User: What surface does this nanobody cover on its target, an HPt domain-containing protein from Treponema pedis?

Target: MNEPDMLNKNEAIERLGGDEEIYLELLKTFLDVYKNDEKEAAALKFLLQGSAEKIIEDTEVCENVRKEAHKIKGAAYTVGANLLGHAALAIEAFFKDGNTSFNEESSDRLQSLLKEFSDIYEKTIMEIAKCIS

Starting nanobody: QVQLQESGGGLVQAGGSLRLSCKASGITFSNALVTWYRQAPGKERELVALIFLGDYTLTVDSVKGRFTISRDNVQNTVYLEMNNLKPEDTAVYYCNAYVYESDAEYWGQGTQVTVSS

A model of the two together, with the target as the first chain:
């Protein structure tokens, strides 16, 4: 089986009126924000490296993770990174249901979602880097 | 039913400023890619600016430094602040929203901007 596409470039370019140069600027901006914006980089760190236990023990961290997942979801779909968008949506949805009592099952579920997000994010970033070489 | 309503266009002297608004009903802009396009007489419609990744923005080179796109989620409105306007900015300006999760695209009716020398 072929590896699933990390970037659905043609559909994303079509939504930009066919403007491929703008699409490349979007990809560069996507990378630059998480490299150079301290707030966004810190929030992304919890998605990539955080433990579910540490996230769920602090309500403020939970809210920040939910907000970052929402932002990444929108950005991912915008550039055609649909798998990343789906992974971010799953994390956002975990916190939207308003469960304020976390247990071992829900903590394990969040940890699985974070792992899946991290794996897809890494592959997506590699594919973006190829596009902007 | 979804509606995008542009406003704020008009006639302005070169070097002047205008602020365009696009107000949405039936969708929430925080869930959408919001883009401003423009179409000058006899020309194809072209992308001008977009907002994504929270409040991050992109503008095309011809308007970079002069136009700013922004969003107010409470008012469910996106703005295009246009400064130092030039006659070549004369066009109908359109708001476009692509809603990520429903894979649906919406257009406003457009607002005329005319920049006189």
């Amino acid at each position: 089986m072929n590896e699933p596409d990390m970037l659905n470039k043609n559909e994303a370019i079509e939504r930009l009126g066919g403007d491929e140069e703008i699409y490349l600027e979007l990809l560069k901006t996507f990378l630059d924000v998480y490299k150079n914006d301290e707030k966004e980089a810190a929030a992304l760190k919890f998605l990539l490296q955080g433990s579910a236990e540490k996230i769920i023990e602090d309500t403020e961290v939970c809210e920040n993770v939910r907000k970052e997942a929402h932002k990444i979801k929108g950005a991912a779909y915008t550039v055609g990174a649909n798998l990343l968008g789906h992974a971010a949506l799953a994390i956002e949805a975990f916190f939207k249901d308003g469960n304020t009592s976390f247990n071992e099952e829900s903590s394990d579920r969040l940890q699985s979602l974070l792992k899946e997000f991290s794996d897809i994010y890494e592959k997506t970033i590699m594919e973006i880097a190829k596009c902007i070489s | 039913q979804v509606q995008l309503q542009e406003s704020g266009g008009g006639l302005v002297q070169a070097g002047g400023s205008l602020r365009l608004s696009c107000k949405a009903s039936g969708i929430t802009f925080s869930n959408a890619l919001v883009t401003w396009y423009r179409q000058a007489p006899g020309k194809e419609r072209e992308l001008v600016a977009l907002i994504f990744l929270g409040d991050y923005t992109l503008t095309v080179d011809s308007v970079k430094g002069r136009f700013t796109i922004s969003r107010d989620n409470v008012q469910n409105t996106v703005y295009l602040e246009m400064n130092n306007l030039k006659p070549e900015d004369t066009a109908v300006y359109y708001c476009n929203a692509y809603v990520y999760e429903s894979d649906a695209e919406y257009w406003g009716q457009g607002t005329q901007v005319t920049v006189s020398s």

Reply: It covers a mostly helical face, with hydrophobic side chains bordered by charged ones. All structures and binding changes here come from prediction, with none measured experimentally. Numbering is sequential along each chain, not by an antibody scheme. Every mutation is in the nanobody, and each variant is compared with the parent, the best design so far.

User: What do G54→K in CDR2 and Y100→P in CDR3 do together?

Reply: The modelled interface improves, making this variant the parent. Y100 hydrogen-bonds to target G74 and T78; proline gives up those bonds but still rests on target G74 and Y77, while the binder's Y98 gains target T78. K54 only grazes the target. Proline may steady the loop, but neither mutation can be credited alone.

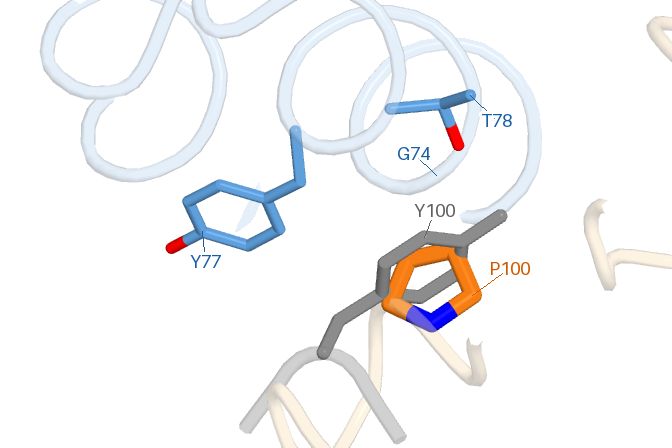
Y100→P beside target G74, Y77 and T78, with the old side chain gray, the new one orange and target residues blue. Throughout, dashed lines are the polar contacts of just the one model drawn; the text counts only contacts that most of the models share.

User: What about L33→I in CDR1, L50→F in CDR2 and E101→Y in CDR3?

Reply: Predicted binding is greatly reduced. In the parent, L33 meets target T78, L50 meets target L26, and E101 hydrogen-bonds to target H70. The variant cannot be placed reliably, so its contacts offer no explanation.

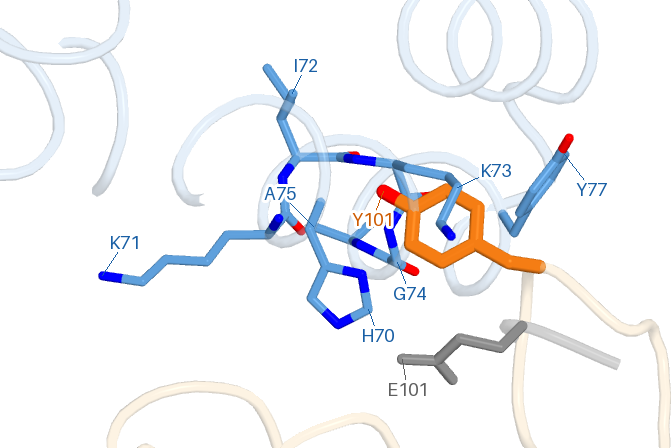
E101→Y, overlaid on the parent's pose, near target H70, K73 and Y77.

User: And Y98→N in CDR3?

Reply: This is predicted to be strongly deleterious. Tyrosine spans target R15 and T78, whereas asparagine keeps only R15, and the binder's E101 loses target H70. The shorter side chain probably cannot bridge the site.

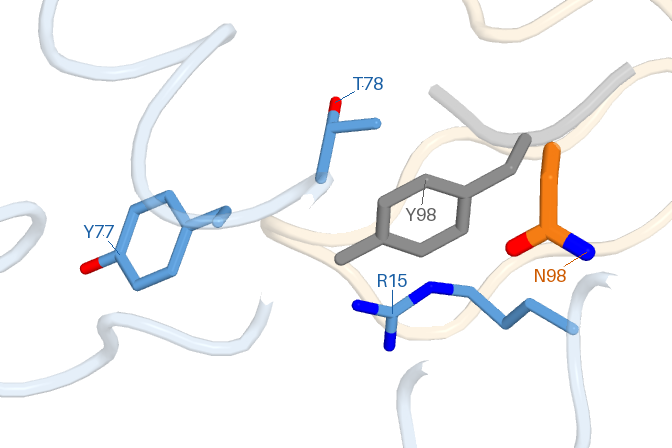
Y98→N with target R15, Y77 and T78.

User: How does Y98→Q compare with the parent?

Reply: It is predicted to bind more weakly. Glutamine lies against target R15 and hydrogen-bonds to its backbone, but also loses target T78. The new bond apparently cannot replace the ring's broad surface.

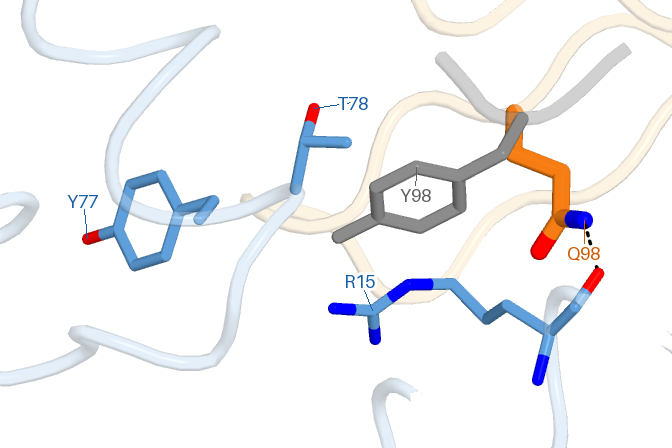
Y98→Q with target R15, Y77 and T78.

User: What happens with P100→L?

Reply: The modelled interface deteriorates sharply. Leucine touches target G74 and Y77 just as proline does, but the binder's Y98 loses target T78 and its F52 loses target V79. This suggests that proline matters for loop shape, holding nearby residues in place.

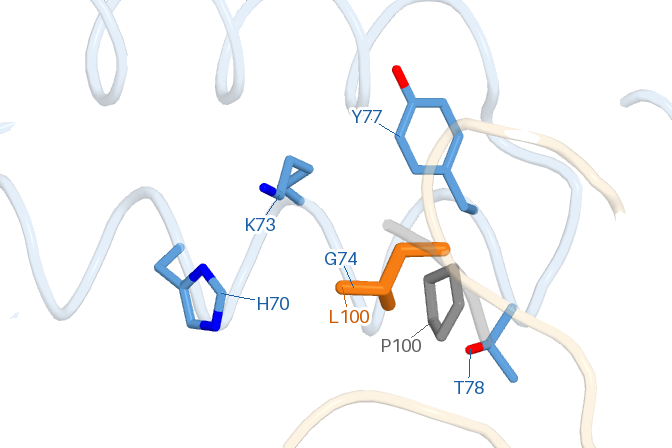
P100→L near target G74, Y77 and T78.

User: And Y56→K in CDR2?

Reply: Predicted binding is improved, and K56 is carried forward. The parent's tyrosine rests on target T29. Lysine keeps that contact, reaches target V33 and forms a salt bridge with target D32. A long carbon chain with a positive tip seems suited to this border between hydrophobic and acidic surface.

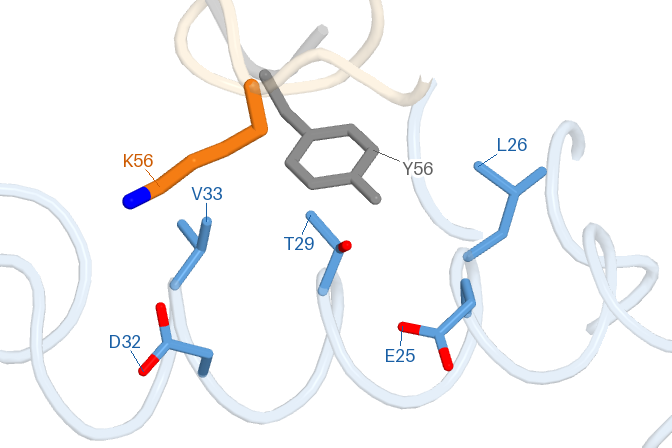
Y56→K with target T29, D32 and V33.

User: What about L58→I in CDR2, with D103→N and E105→Q in CDR3?

Reply: The combination is predicted to be beneficial and becomes the parent. L58 touches target E25, while isoleucine also reaches target I22 and L26. Q105 settles against target R15, which glutamate only brushes, and N103 grazes it where aspartate has no stable contact. Fuller packing may help, as may removing negative charge against an acidic target, but the effects cannot be separated.

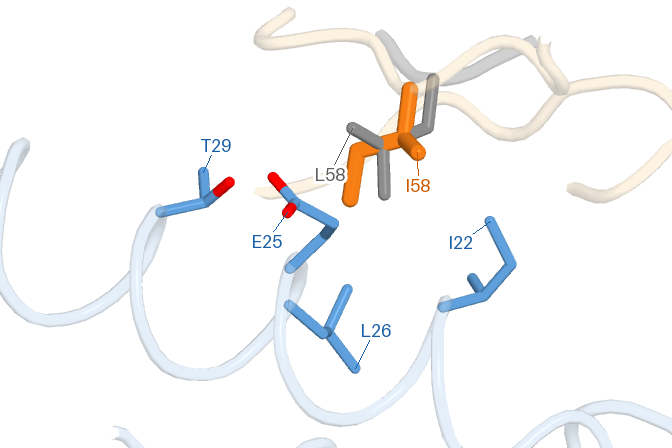
L58→I with target I22, E25 and L26.

User: How do L50→F, L53→H in CDR2 and Y98→F fare together?

Reply: The variant is predicted to bind much more weakly. F50 adds target L16 and I22 to its L26 contact. H53 keeps leucine's partners, target V33, Y34 and A75, and hydrogen-bonds to Y34, while F98 keeps tyrosine's. However, the binder's K54 loses a salt bridge it has in the parent with target D37, and its F52 loses target V79. Bulkier residues may shift CDR2, though no single cause is isolated.

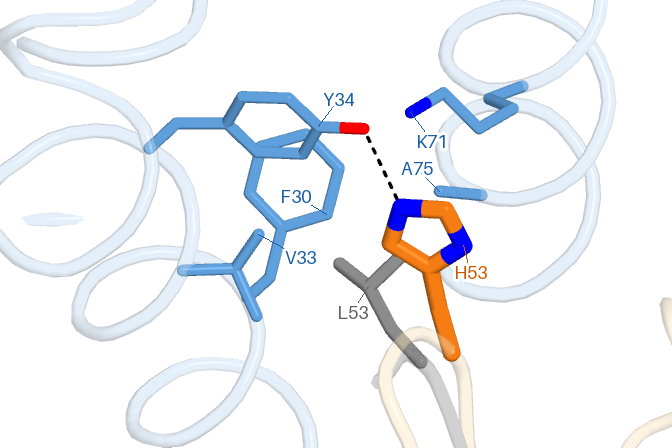
L53→H with target V33, Y34, K71 and A75.

User: And N31→Q in CDR1, paired with Y98→Q?

Reply: Predicted binding is markedly reduced. N31 hydrogen-bonds to target H70, which the longer glutamine hardly reaches. Q98 hydrogen-bonds to target R15 but again gives up T78. Since Y98→Q alone is predicted to be deleterious in an earlier parent, the share due to N31→Q is uncertain.

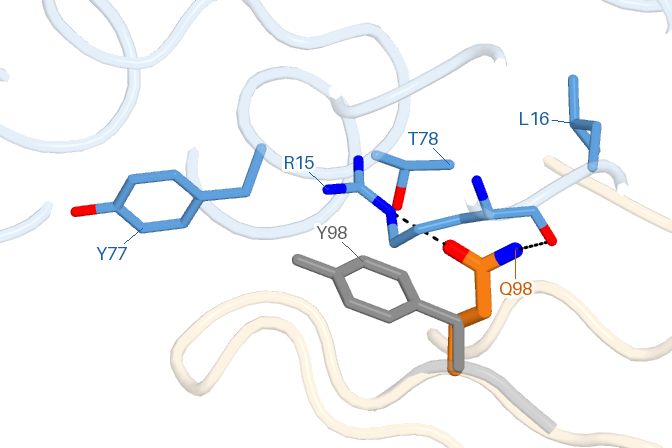
Y98→Q near target R15, L16, Y77 and T78.

User: What does Q105→H do?

Reply: The modelled interface deteriorates. Both side chains lie against target R15. The binder's Y98 gains a hydrogen bond to that arginine, while its N31 loses one to target H70, so the contacts give no clear reason.

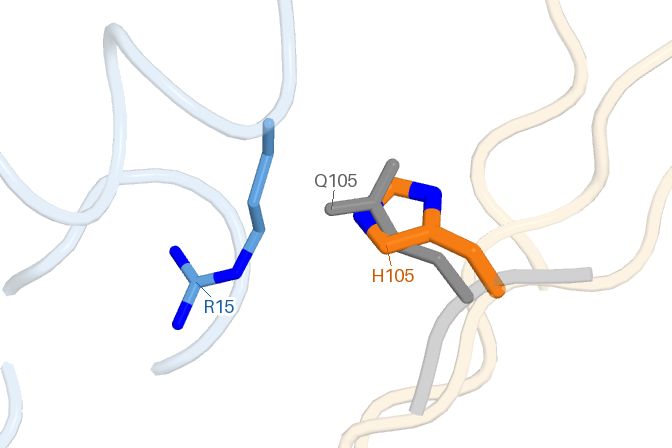
Q105→H beside target R15.

User: What about L33→H with L53→Q?

Reply: Together they are predicted to be highly deleterious. The parent's L33 covers target T78, and its L53 covers target V33, Y34 and A75. Polar replacements may suit these surfaces poorly, but no dependable binding pose emerges to check that against.

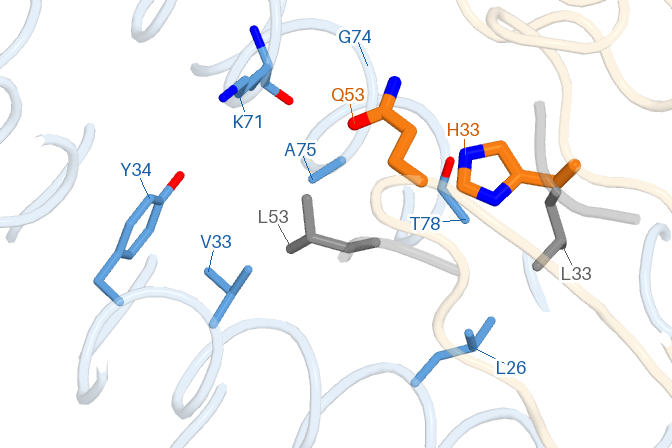
L53→Q and L33→H with target V33, Y34, A75 and T78.

User: And L53→Y by itself?

Reply: This variant is predicted to bind more weakly. Tyrosine retains leucine's contacts and adds hydrogen bonds to target Y34 and E68. Yet the binder's K54 loses its salt bridge with target D37 and sits near the like-charged target K71. The ring seems to fit at its neighbor's expense.

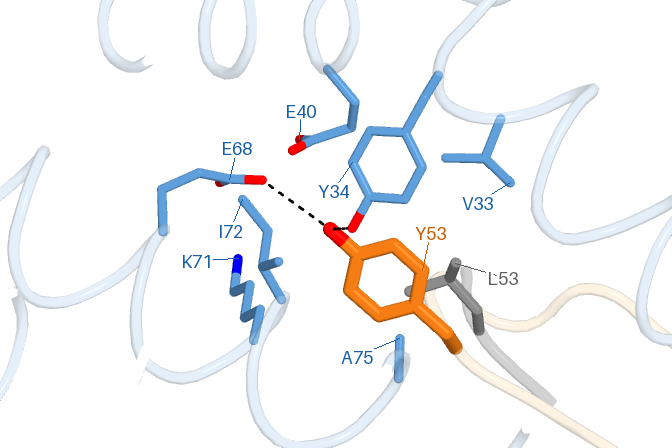
L53→Y with target V33, Y34, E68, K71 and A75.

User: How about Y98→R?

Reply: Predicted binding is substantially reduced. Arginine loses tyrosine's contact with target T78 and puts a positive charge beside target R15. The binder's framework Y37 also loses its hold on target L16 and G17. Repulsion probably compounds the loss of the ring.

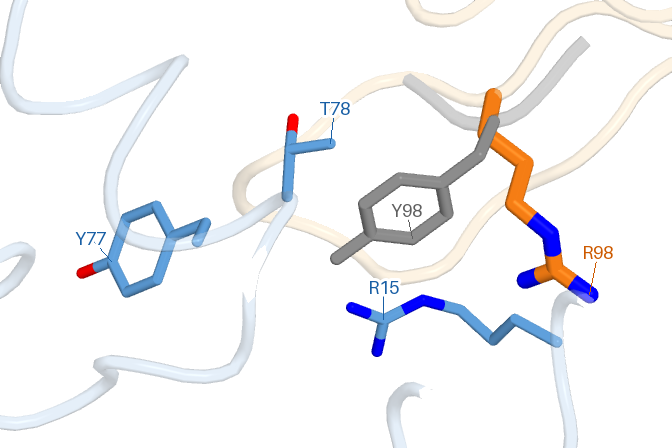
Y98→R with target R15, Y77 and T78.

User: What is the effect of L53→F with P100→D?

Reply: The pair is predicted to be deleterious. Phenylalanine leaves target V33 and Y34 for T29, F30, T78 and V79, and the binder's L50 loses target L26. Aspartate loses proline's contact with target G74 and only skims Y77. Either mutation could be responsible.

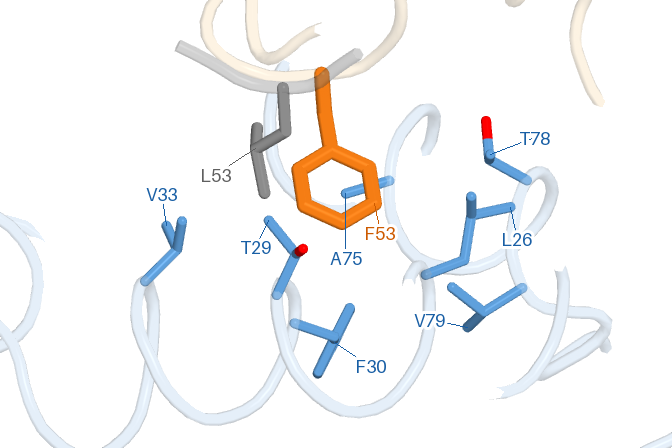
L53→F with target T29, F30, V33, A75, T78 and V79.

User: And P100→F with Q105→E?

Reply: The modelled interface deteriorates severely. Phenylalanine trades target G74 for R15 and T78, keeping Y77. Glutamate loses glutamine's contact with target R15, despite their opposite charges. The binder's Y37 and L50 lose packing too, so a reshaped CDR3 may disturb the wider fit, although the mutations cannot be judged separately.

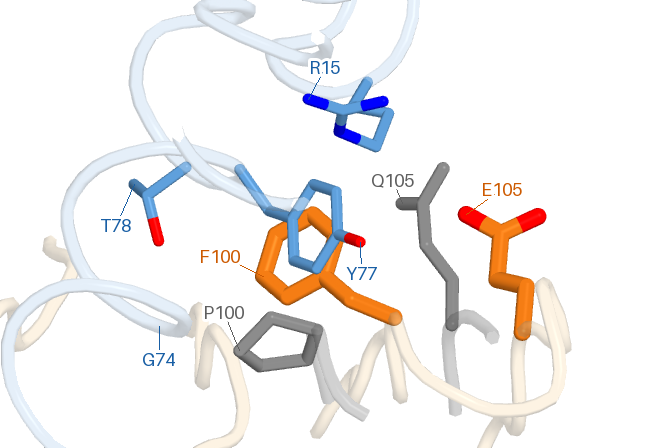
P100→F and Q105→E with target R15, G74, Y77 and T78.

User: Which design comes out best overall?

Reply: The one carrying G54→K, Y56→K, L58→I, Y100→P, D103→N and E105→Q. It is predicted to bind much more tightly than the starting nanobody, with a confidently modelled interface.

Final nanobody: QVQLQESGGGLVQAGGSLRLSCKASGITFSNALVTWYRQAPGKERELVALIFLKDKTITVDSVKGRFTISRDNVQNTVYLEMNNLKPEDTAVYYCNAYVPESNAQYWGQGTQVTVSS

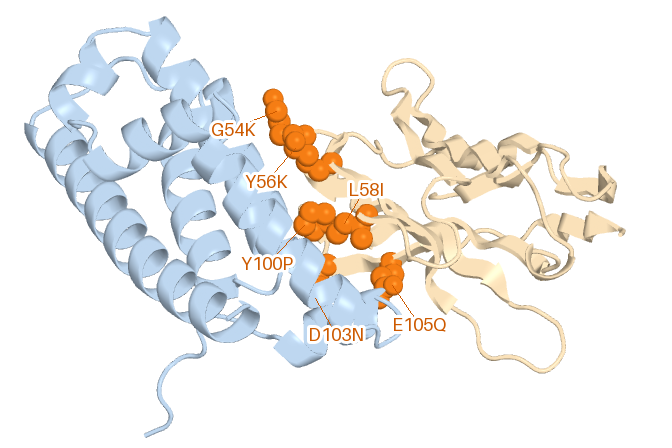
The final complex, with the target pale blue, the binder pale orange and side chains that differ from the start as orange spheres.

User: So what does this target want from a binder?

Reply: The predictions favor hydrophobic cover across the middle. The binder's L47, L50, I58 and V60 cover the patch formed by target L16, I22 and L26. Its F52 spans target L26, T29, A75, T78 and V79, flanked by L33 and L53, though of these three only L53 is probed alone.

Around that core, they favor lysines at binder positions 54 and 56. In the final model both lie on target V33, and K54 pairs with target D37 and E40, although the bridge from K56 to target D32 does not persist. In CDR3 they favor tyrosine at 98 to span target R15 and T78, proline at 100 over target G74 and Y77, and glutamine at 105 against target R15. The binder's Y37 hydrogen-bonds to the target backbone at R15 and G17, while its N31 and E101 bond to target H70.

The predictions disfavor replacing the ring at binder position 98 with an amide or arginine, giving up P100, or putting bulky or polar residues at 53. Extra contacts at one position often come with losses elsewhere, so each mutation is best judged across the whole modelled interface.